The target is an archaeal HAD hydrolase family protein.

Target sequence: MDIKKFQKIKLLVLDFDGVMTDNKVIVDENGKESVICNRSDGFGIELLKKAGIDVIVISKEKNKVVSARCKKLNIDCIQSIDKKIVVLQKEIEKKNLLVENVCFIGNDINDIECIKFVGIGIAVNDAYEDVKSISDYITRKKGGEGAIREICDLILKK

Starting binder sequence: MSRGLRIIIRLIADIEREERANPGASHESRKALDRRSIFLELLRDEAEAGGASSEMLENIARNLAAILPRIRAAAEADRRRRQ

Predicted starting complex, target first:
């Protein structure tokens, strides 16, 4: 893949579970859920925003942990959705972007359409094989362990 | 101009640009064809919801049918390169 394509990115789109997290959840006996996110990913997102690059989360997950993390990072969150590709296309159109301006990071089979659709489709290192096989780039880092920061650094590299 | 028609115009322009940039059977050609297929499916859904004419829907269907053999050929070529 031509690394210079990262220079065209104006929008980074993230899945939550398995990308911002390690795809594990702590569930207590009352059904309350908690997840672990990565601080370095958070800083990378901050650097993108300071550089004028937009970041959003699109998630099928209904749990409030998704919106709580996005609020902390001051990024837009679109959750409780059925088809990620429909939401993604509408966001690209609303923002007046070309597909070449968009990077998507995913890990599971429900991300495949989004990965195929965008200019740069990325699988995290521990993504399912079917996802990695159709991605443009596979991160060295795993989901929730710096994969997002890795991509942020590539986008910002001159 | 309707929302559906604006989407068609942008889709055609994007696909033609990607095909010119990625000729032949490569990973980039496979991606361009896959993106074209996804665009056409999204367009069909939007056009149906918006009450598009049967002529427009048939045109979209013909474009989808025409691209399918190329997607299969590109996928086969990609699998051979990976082995």

Nothing here was measured in a binding experiment: every structure and outcome is a computed prediction.

The first design combines R17M and R35K. Binder Arg17, in helix 1, has no lasting contact with the target, while Arg35, in helix 2, lies against target Val99 and Phe117 and hydrogen-bonds to the backbone of Phe117 and Val118. The variant is predicted to bind less tightly than the starting binder, which remains the baseline. The model cannot place it reliably, so neither mutation can be singled out.

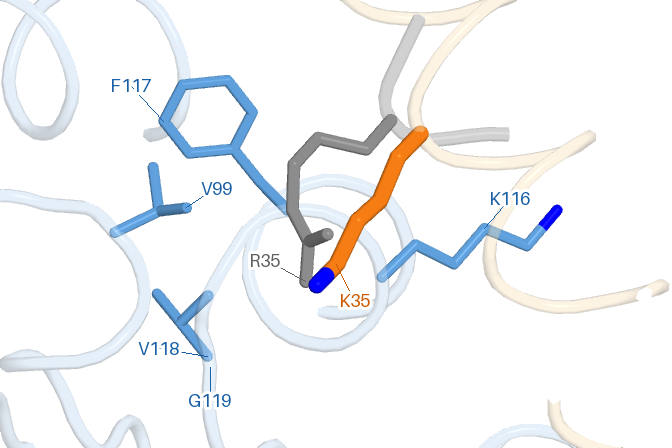
R35K near target Val99 and Lys116 to Gly119, with the old side chain gray, the new one orange and target residues blue. Only one of the repeated predictions is pictured each time, with dashes for its possible hydrogen bonds; some don't hold up in repeat predictions, and the text doesn't count them.

Next, R35I alone replaces that same arginine beside target Val99 and Phe117. Set against the baseline, this design performs far better in the prediction and takes its place. Ile35 keeps both nonpolar contacts and gives up the backbone hydrogen bonds, which suggests that a compact hydrophobic side chain suits this patch better than a long, charged one. The binder also shifts. In helix 3, its Met56 backbone hydrogen-bonds to target Glu93, and its Asn59 meets Glu93 and bonds to the Leu97 backbone. Salt bridges from binder Arg3 to target Glu93 and from binder Asp34 to target Lys116 are lost.

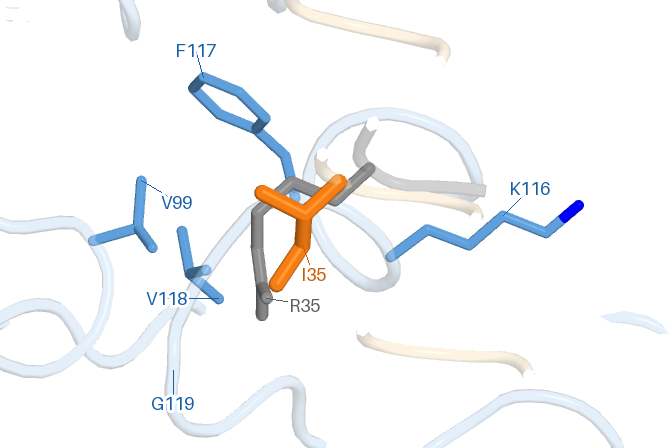
R35I with target Val99, Phe117 and neighboring residues.

With Ile35 carried forward, R3E and G4Q alter the start of helix 1, where neither Arg3 nor Gly4 holds a steady contact in the baseline. For binding to the target, the computed result is a large loss. No dependable binding position emerges, and the old contacts offer no explanation.

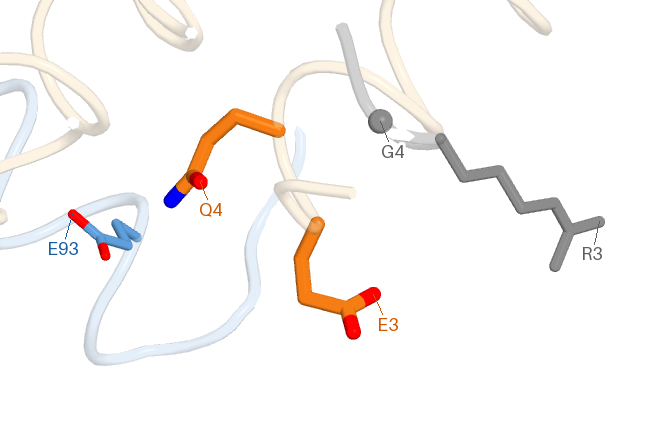
R3E and G4Q near target Glu93, with the variant laid onto the baseline's pose.

R3E by itself reverses the charge at the same unengaged position. The predicted verdict on binding is essentially steady, and the baseline stays. Glu3 makes no lasting contact either. The previous loss therefore probably came from G4Q or from the pairing, perhaps because glutamine needs room that glycine does not.

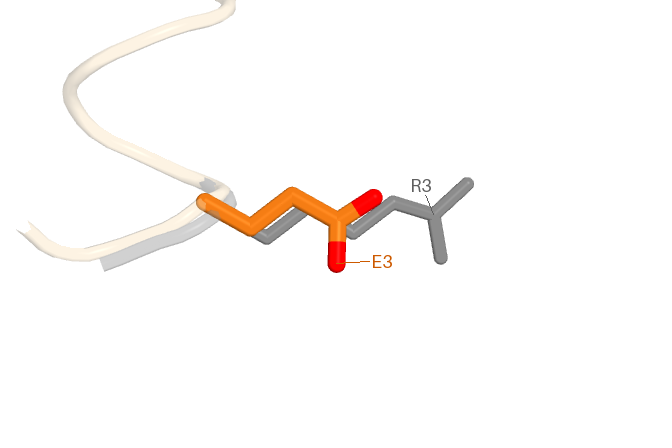
R3E, with no target residue close enough to draw.

D34N and F39Q both fall in helix 2, where Asp34 rests against target Lys116 and Phe39 against target Val99 and Phe117. In this model, the pair appears to leave the binder much worse at binding. Asn34 still meets Lys116, but Gln39 only grazes Phe117. The binder shifts, its Leu42 leaves target Val86, and its Met56 and Asn59 lose their contacts with target Glu93. Putting a polar amide on a hydrophobic patch is a plausible cause, though D34N may contribute.

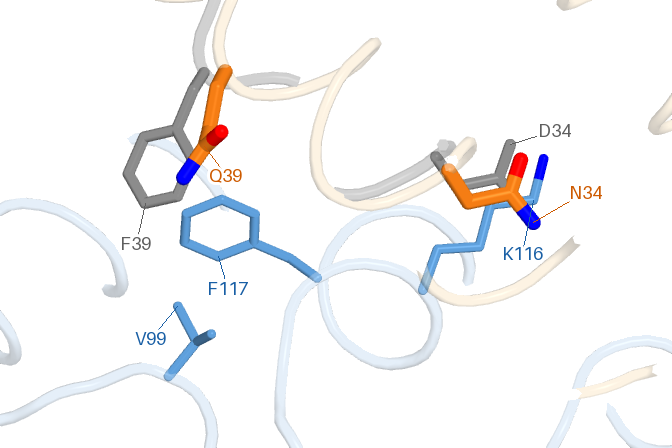
F39Q and D34N with target Val99, Lys116 and Phe117.

E55D shortens an acidic side chain in helix 3 that only brushes target Glu93. The modelled complex holds together about as tightly as the baseline, so the mutation is not kept. Asp55 sits against Glu93, bringing negative charges close together. Any benefit from the added contact may be offset by repulsion.

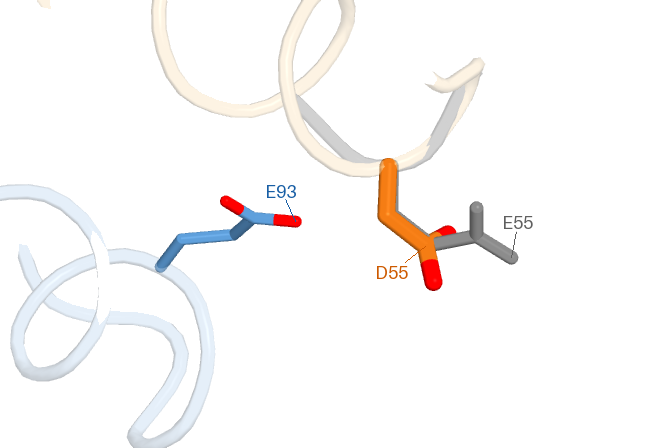
E55D beside target Glu93.

The next design pairs L33D with F39Q. Leu33, in helix 2, has no regular target partner, whereas Phe39 covers target Val99 and Phe117. This combination is predicted to fall far short of the baseline. Asp33 stays out of contact, and Gln39 reaches Phe117 but loses Val99. Binder Asn63 gains contact with Val99, and binder Arg70 no longer lies near the like charge of target Lys5. F39Q has now appeared in two large losses with different partners, which casts suspicion on it without isolating it.

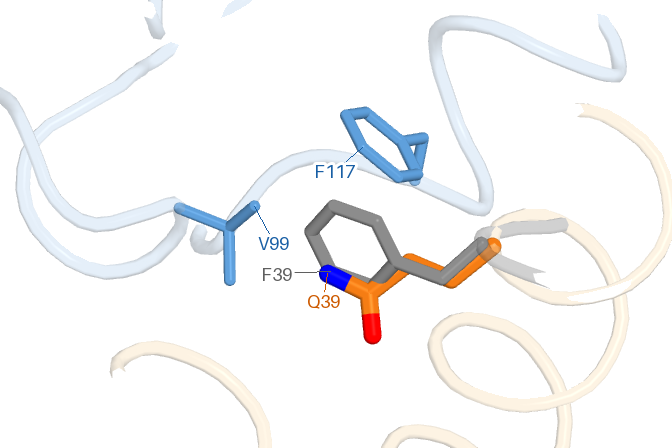
F39Q with target Val99 and Phe117.

N59E and N63H replace two asparagines in helix 3. Asn59 touches target Glu93 and hydrogen-bonds to the Leu97 backbone, while Asn63 touches target Leu98 and bonds to the Val99 backbone. Predicted binding drops sharply relative to the baseline, and the model finds no convincing arrangement for the complex. A small amide can both donate and accept hydrogen bonds to an exposed backbone. Glutamate cannot donate and might repel Glu93, and histidine is bulkier, so either mutation could be responsible.

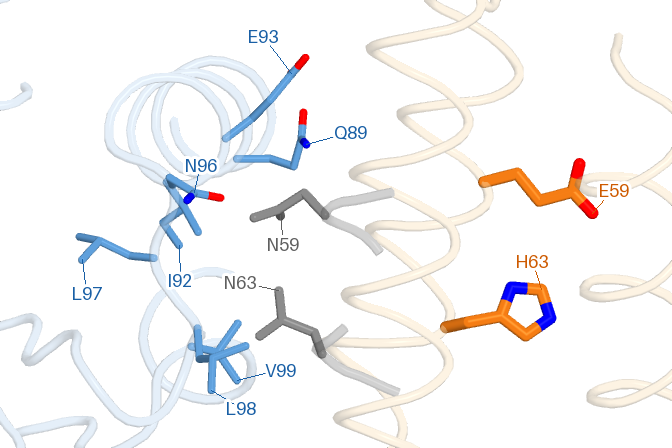
N59E and N63H near target Glu93 and Leu97 to Val99, with the variant laid onto the baseline's pose.

F39N is combined with A66E, replacing the ring over target Val99 and Phe117 and a helix 3 alanine that just reaches target Leu98. The computed verdict is much weaker binding. Asn39 hardly meets Phe117, and Glu66 sits near the like charge of target Glu100. As the binder shifts, it loses the contacts of Leu42 with target Val86, Asn59 with the Leu97 backbone and Asn63 with Leu98. Both lost hydrophobic cover and added repulsion could play a part.

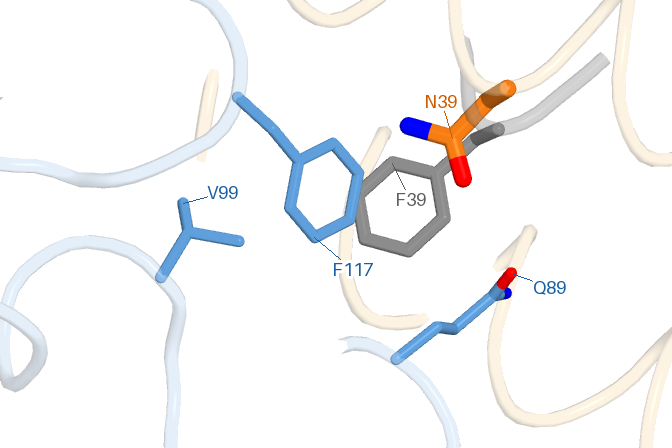
F39N with target Gln89, Val99 and Phe117.

A21E puts a charge on binder Ala21, a helix 1 residue without steady target contact. In the model, it appears to leave binding about where it was, and it is not adopted. Glu21 finds no partner either, as might be expected for a position outside the interface.

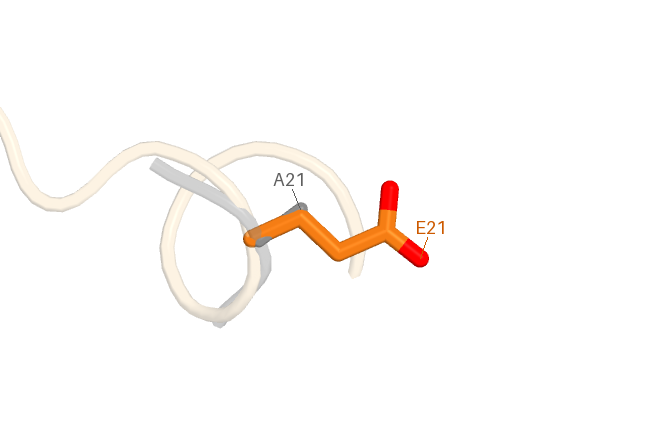
A21E, with no target residue near enough to show.

K31Y replaces a helix 2 lysine that hydrogen-bonds to the backbone of target Ile115, Lys116 and Val118 and forms a salt bridge with target Asp136. The variant's complex is predicted to be far weaker than the baseline's. The binder adopts a different pose, with Tyr31 against target Ile112. Lysine's flexible chain and positive tip probably suit the gathered backbone oxygens and nearby acid in a way that a neutral ring cannot.

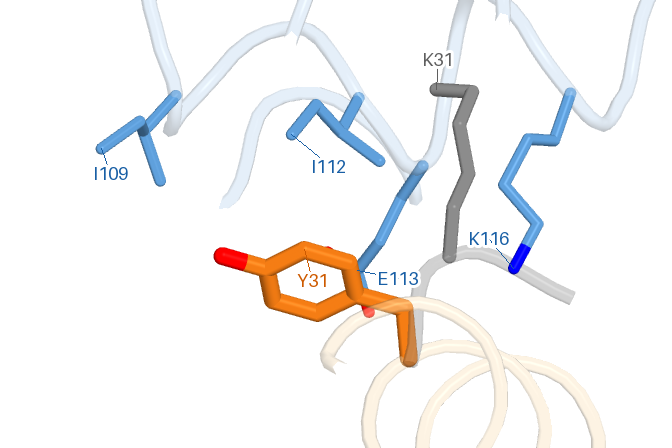
K31Y near target Ile109, Ile112, Glu113 and Lys116, with the old binder laid onto the new pose.

F39W and R62W introduce two tryptophans. Phe39 lies on target Val99 and Phe117, and Arg62, in helix 3, hydrogen-bonds to target Asn96 and leans on Leu98. The design ranks far below the baseline in the prediction. Trp39 makes only glancing contact with Val99, Trp62 has no stable partner, and the shifted binder loses its Met56 backbone bond to target Glu93. The larger rings may simply fit poorly, although their effects cannot be separated.

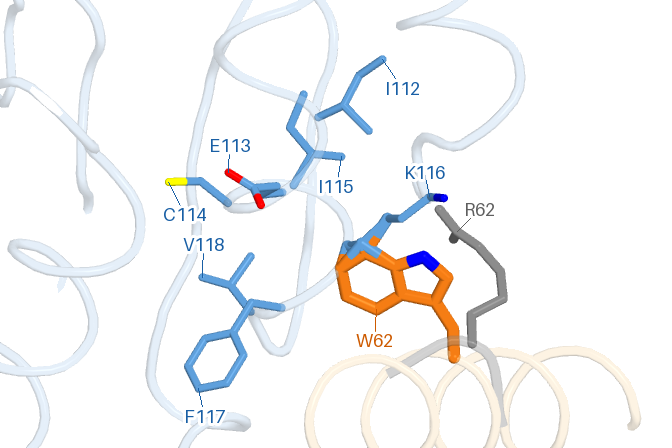
R62W with target Ile112 to Val118, the old binder laid onto the new pose.

H27N and F39T change a helix 2 histidine that hydrogen-bonds to target Asp136 and the phenylalanine over target Val99 and Phe117. The computed result for binding is a loss. Asn27 has no lasting contact, Thr39 only skims Phe117, and binder Lys31, Ile35 and Ile38 lose packing against target Asp136, Val99 and Lys116, respectively. Binder Glu55 also nears the like charge of target Glu93. New salt bridges, from binder Arg30 to target Asp136 and binder Asp45 to target Lys83, apparently do not make up for these changes.

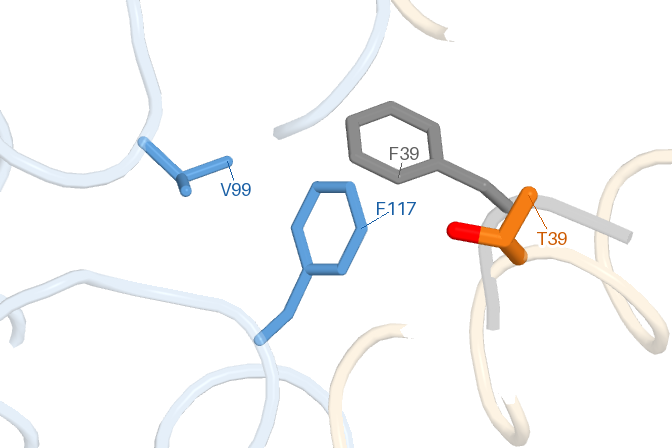
F39T with target Val99 and Phe117.

N63R alone replaces the asparagine that touches target Leu98 and bonds to the Val99 backbone. The verdict from the model is that binding worsens greatly, and the binder has no well-defined position on the target. Arginine can donate hydrogen bonds too, so the likely difficulty is its length or charge at a spot where a short, neutral amide fits.

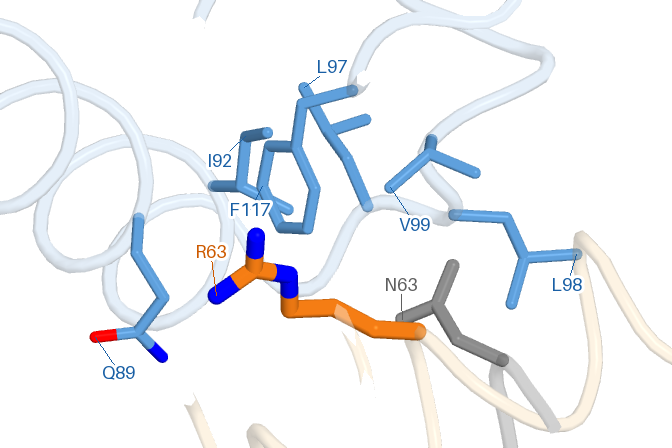
N63R near target Leu97, Leu98, Val99 and Phe117, with the variant laid onto the baseline's pose.

E55V and R70H remove two charges from helix 3: Glu55 at the fringe of target Glu93, and Arg70 near the similarly charged target Lys5. In this model, the binder appears no better or worse at binding, so the baseline stands. Val55 rests against Glu93 and His70 lightly touches target Glu100. Removing like charges is evidently not enough by itself.

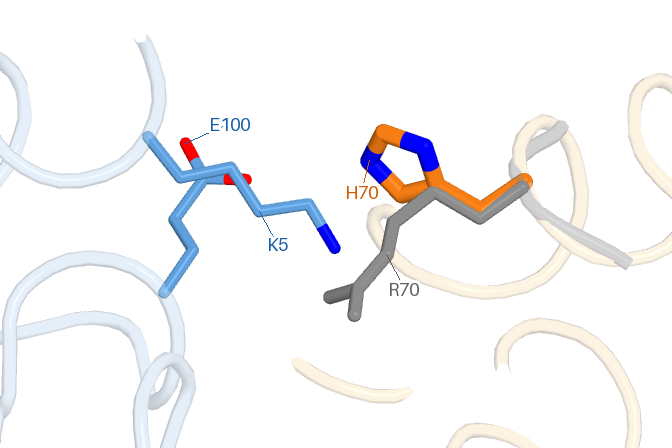
R70H with target Lys5 and Glu100.

R62Y replaces the arginine that hydrogen-bonds to target Asn96 and lies along Leu98. The resulting complex is predicted to be much less tight than the baseline. Tyr62 keeps the Leu98 contact but not the bond to Asn96. Since the tryptophan variant also lacked this bond, arginine's long, flexible reach to a polar partner probably matters here.

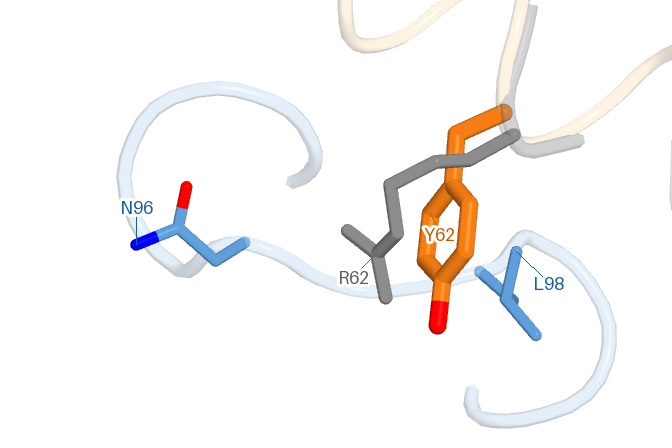
R62Y with target Asn96 and Leu98.

E55A and R70I again replace the glutamate that brushes target Glu93 and the arginine near target Lys5. This design is predicted to outperform the baseline, and both mutations are kept. Ala55 sits against Glu93, Ile70 has no steady target contact, and a salt bridge between binder Glu28 and target Lys5 disappears. The contacts do not explain why this pair helps when valine and histidine did not. Alanine's small size and preference for helices may contribute, but neither mutation can take the credit alone.

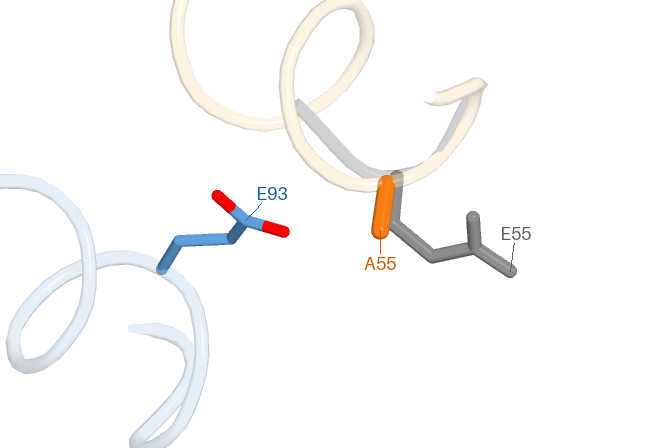
E55A beside target Glu93.

The best design overall carries R35I, E55A and R70I. It is predicted to bind far better than the starting binder, through an interface modelled with confidence.

Final binder sequence: MSRGLRIIIRLIADIEREERANPGASHESRKALDIRSIFLELLRDEAEAGGASSAMLENIARNLAAILPIIRAAAEADRRRRQ

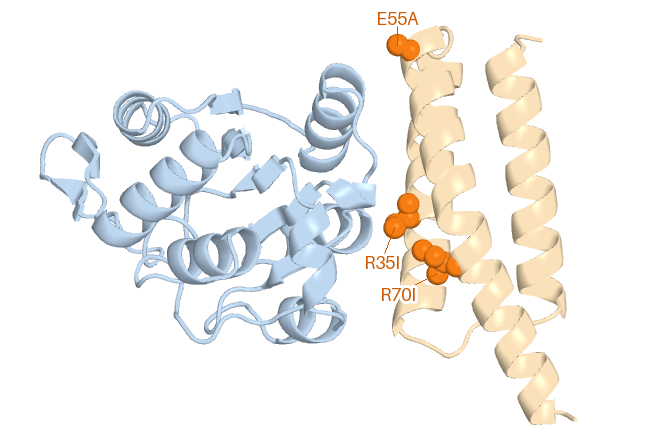
The final complex, with the target pale blue, the binder pale orange and side chains that differ from the start shown as orange spheres.

For this target, the predictions favor a hydrophobic center bordered by well-fitted polar side chains. Binder Ile35 and Phe39 cover target Val99 and Phe117. Isoleucine at 35 is the clearest gain, and every design that replaced Phe39 fared worse, though always with a second mutation present. Binder Ile38 and Leu42, never varied, extend this surface toward target Ile85 and Val86.

Around that center, the predictions favor a positive, flexible Lys31 for the target backbone at Ile115, Lys116 and Val118 and for Asp136, which binder His27 also reaches. On helix 3, they favor the short amides of Asn59 and Asn63 against the target backbone at Leu97 and Val99, and Arg62 reaching target Asn96. Ala55 and Ile70 are supported only as a pair, while positions 3 and 21 tolerate glutamate without benefit. The changes to avoid are aromatic rings at 31 or 62, a long, charged side chain at 63 and, probably, polar or oversized residues at 39.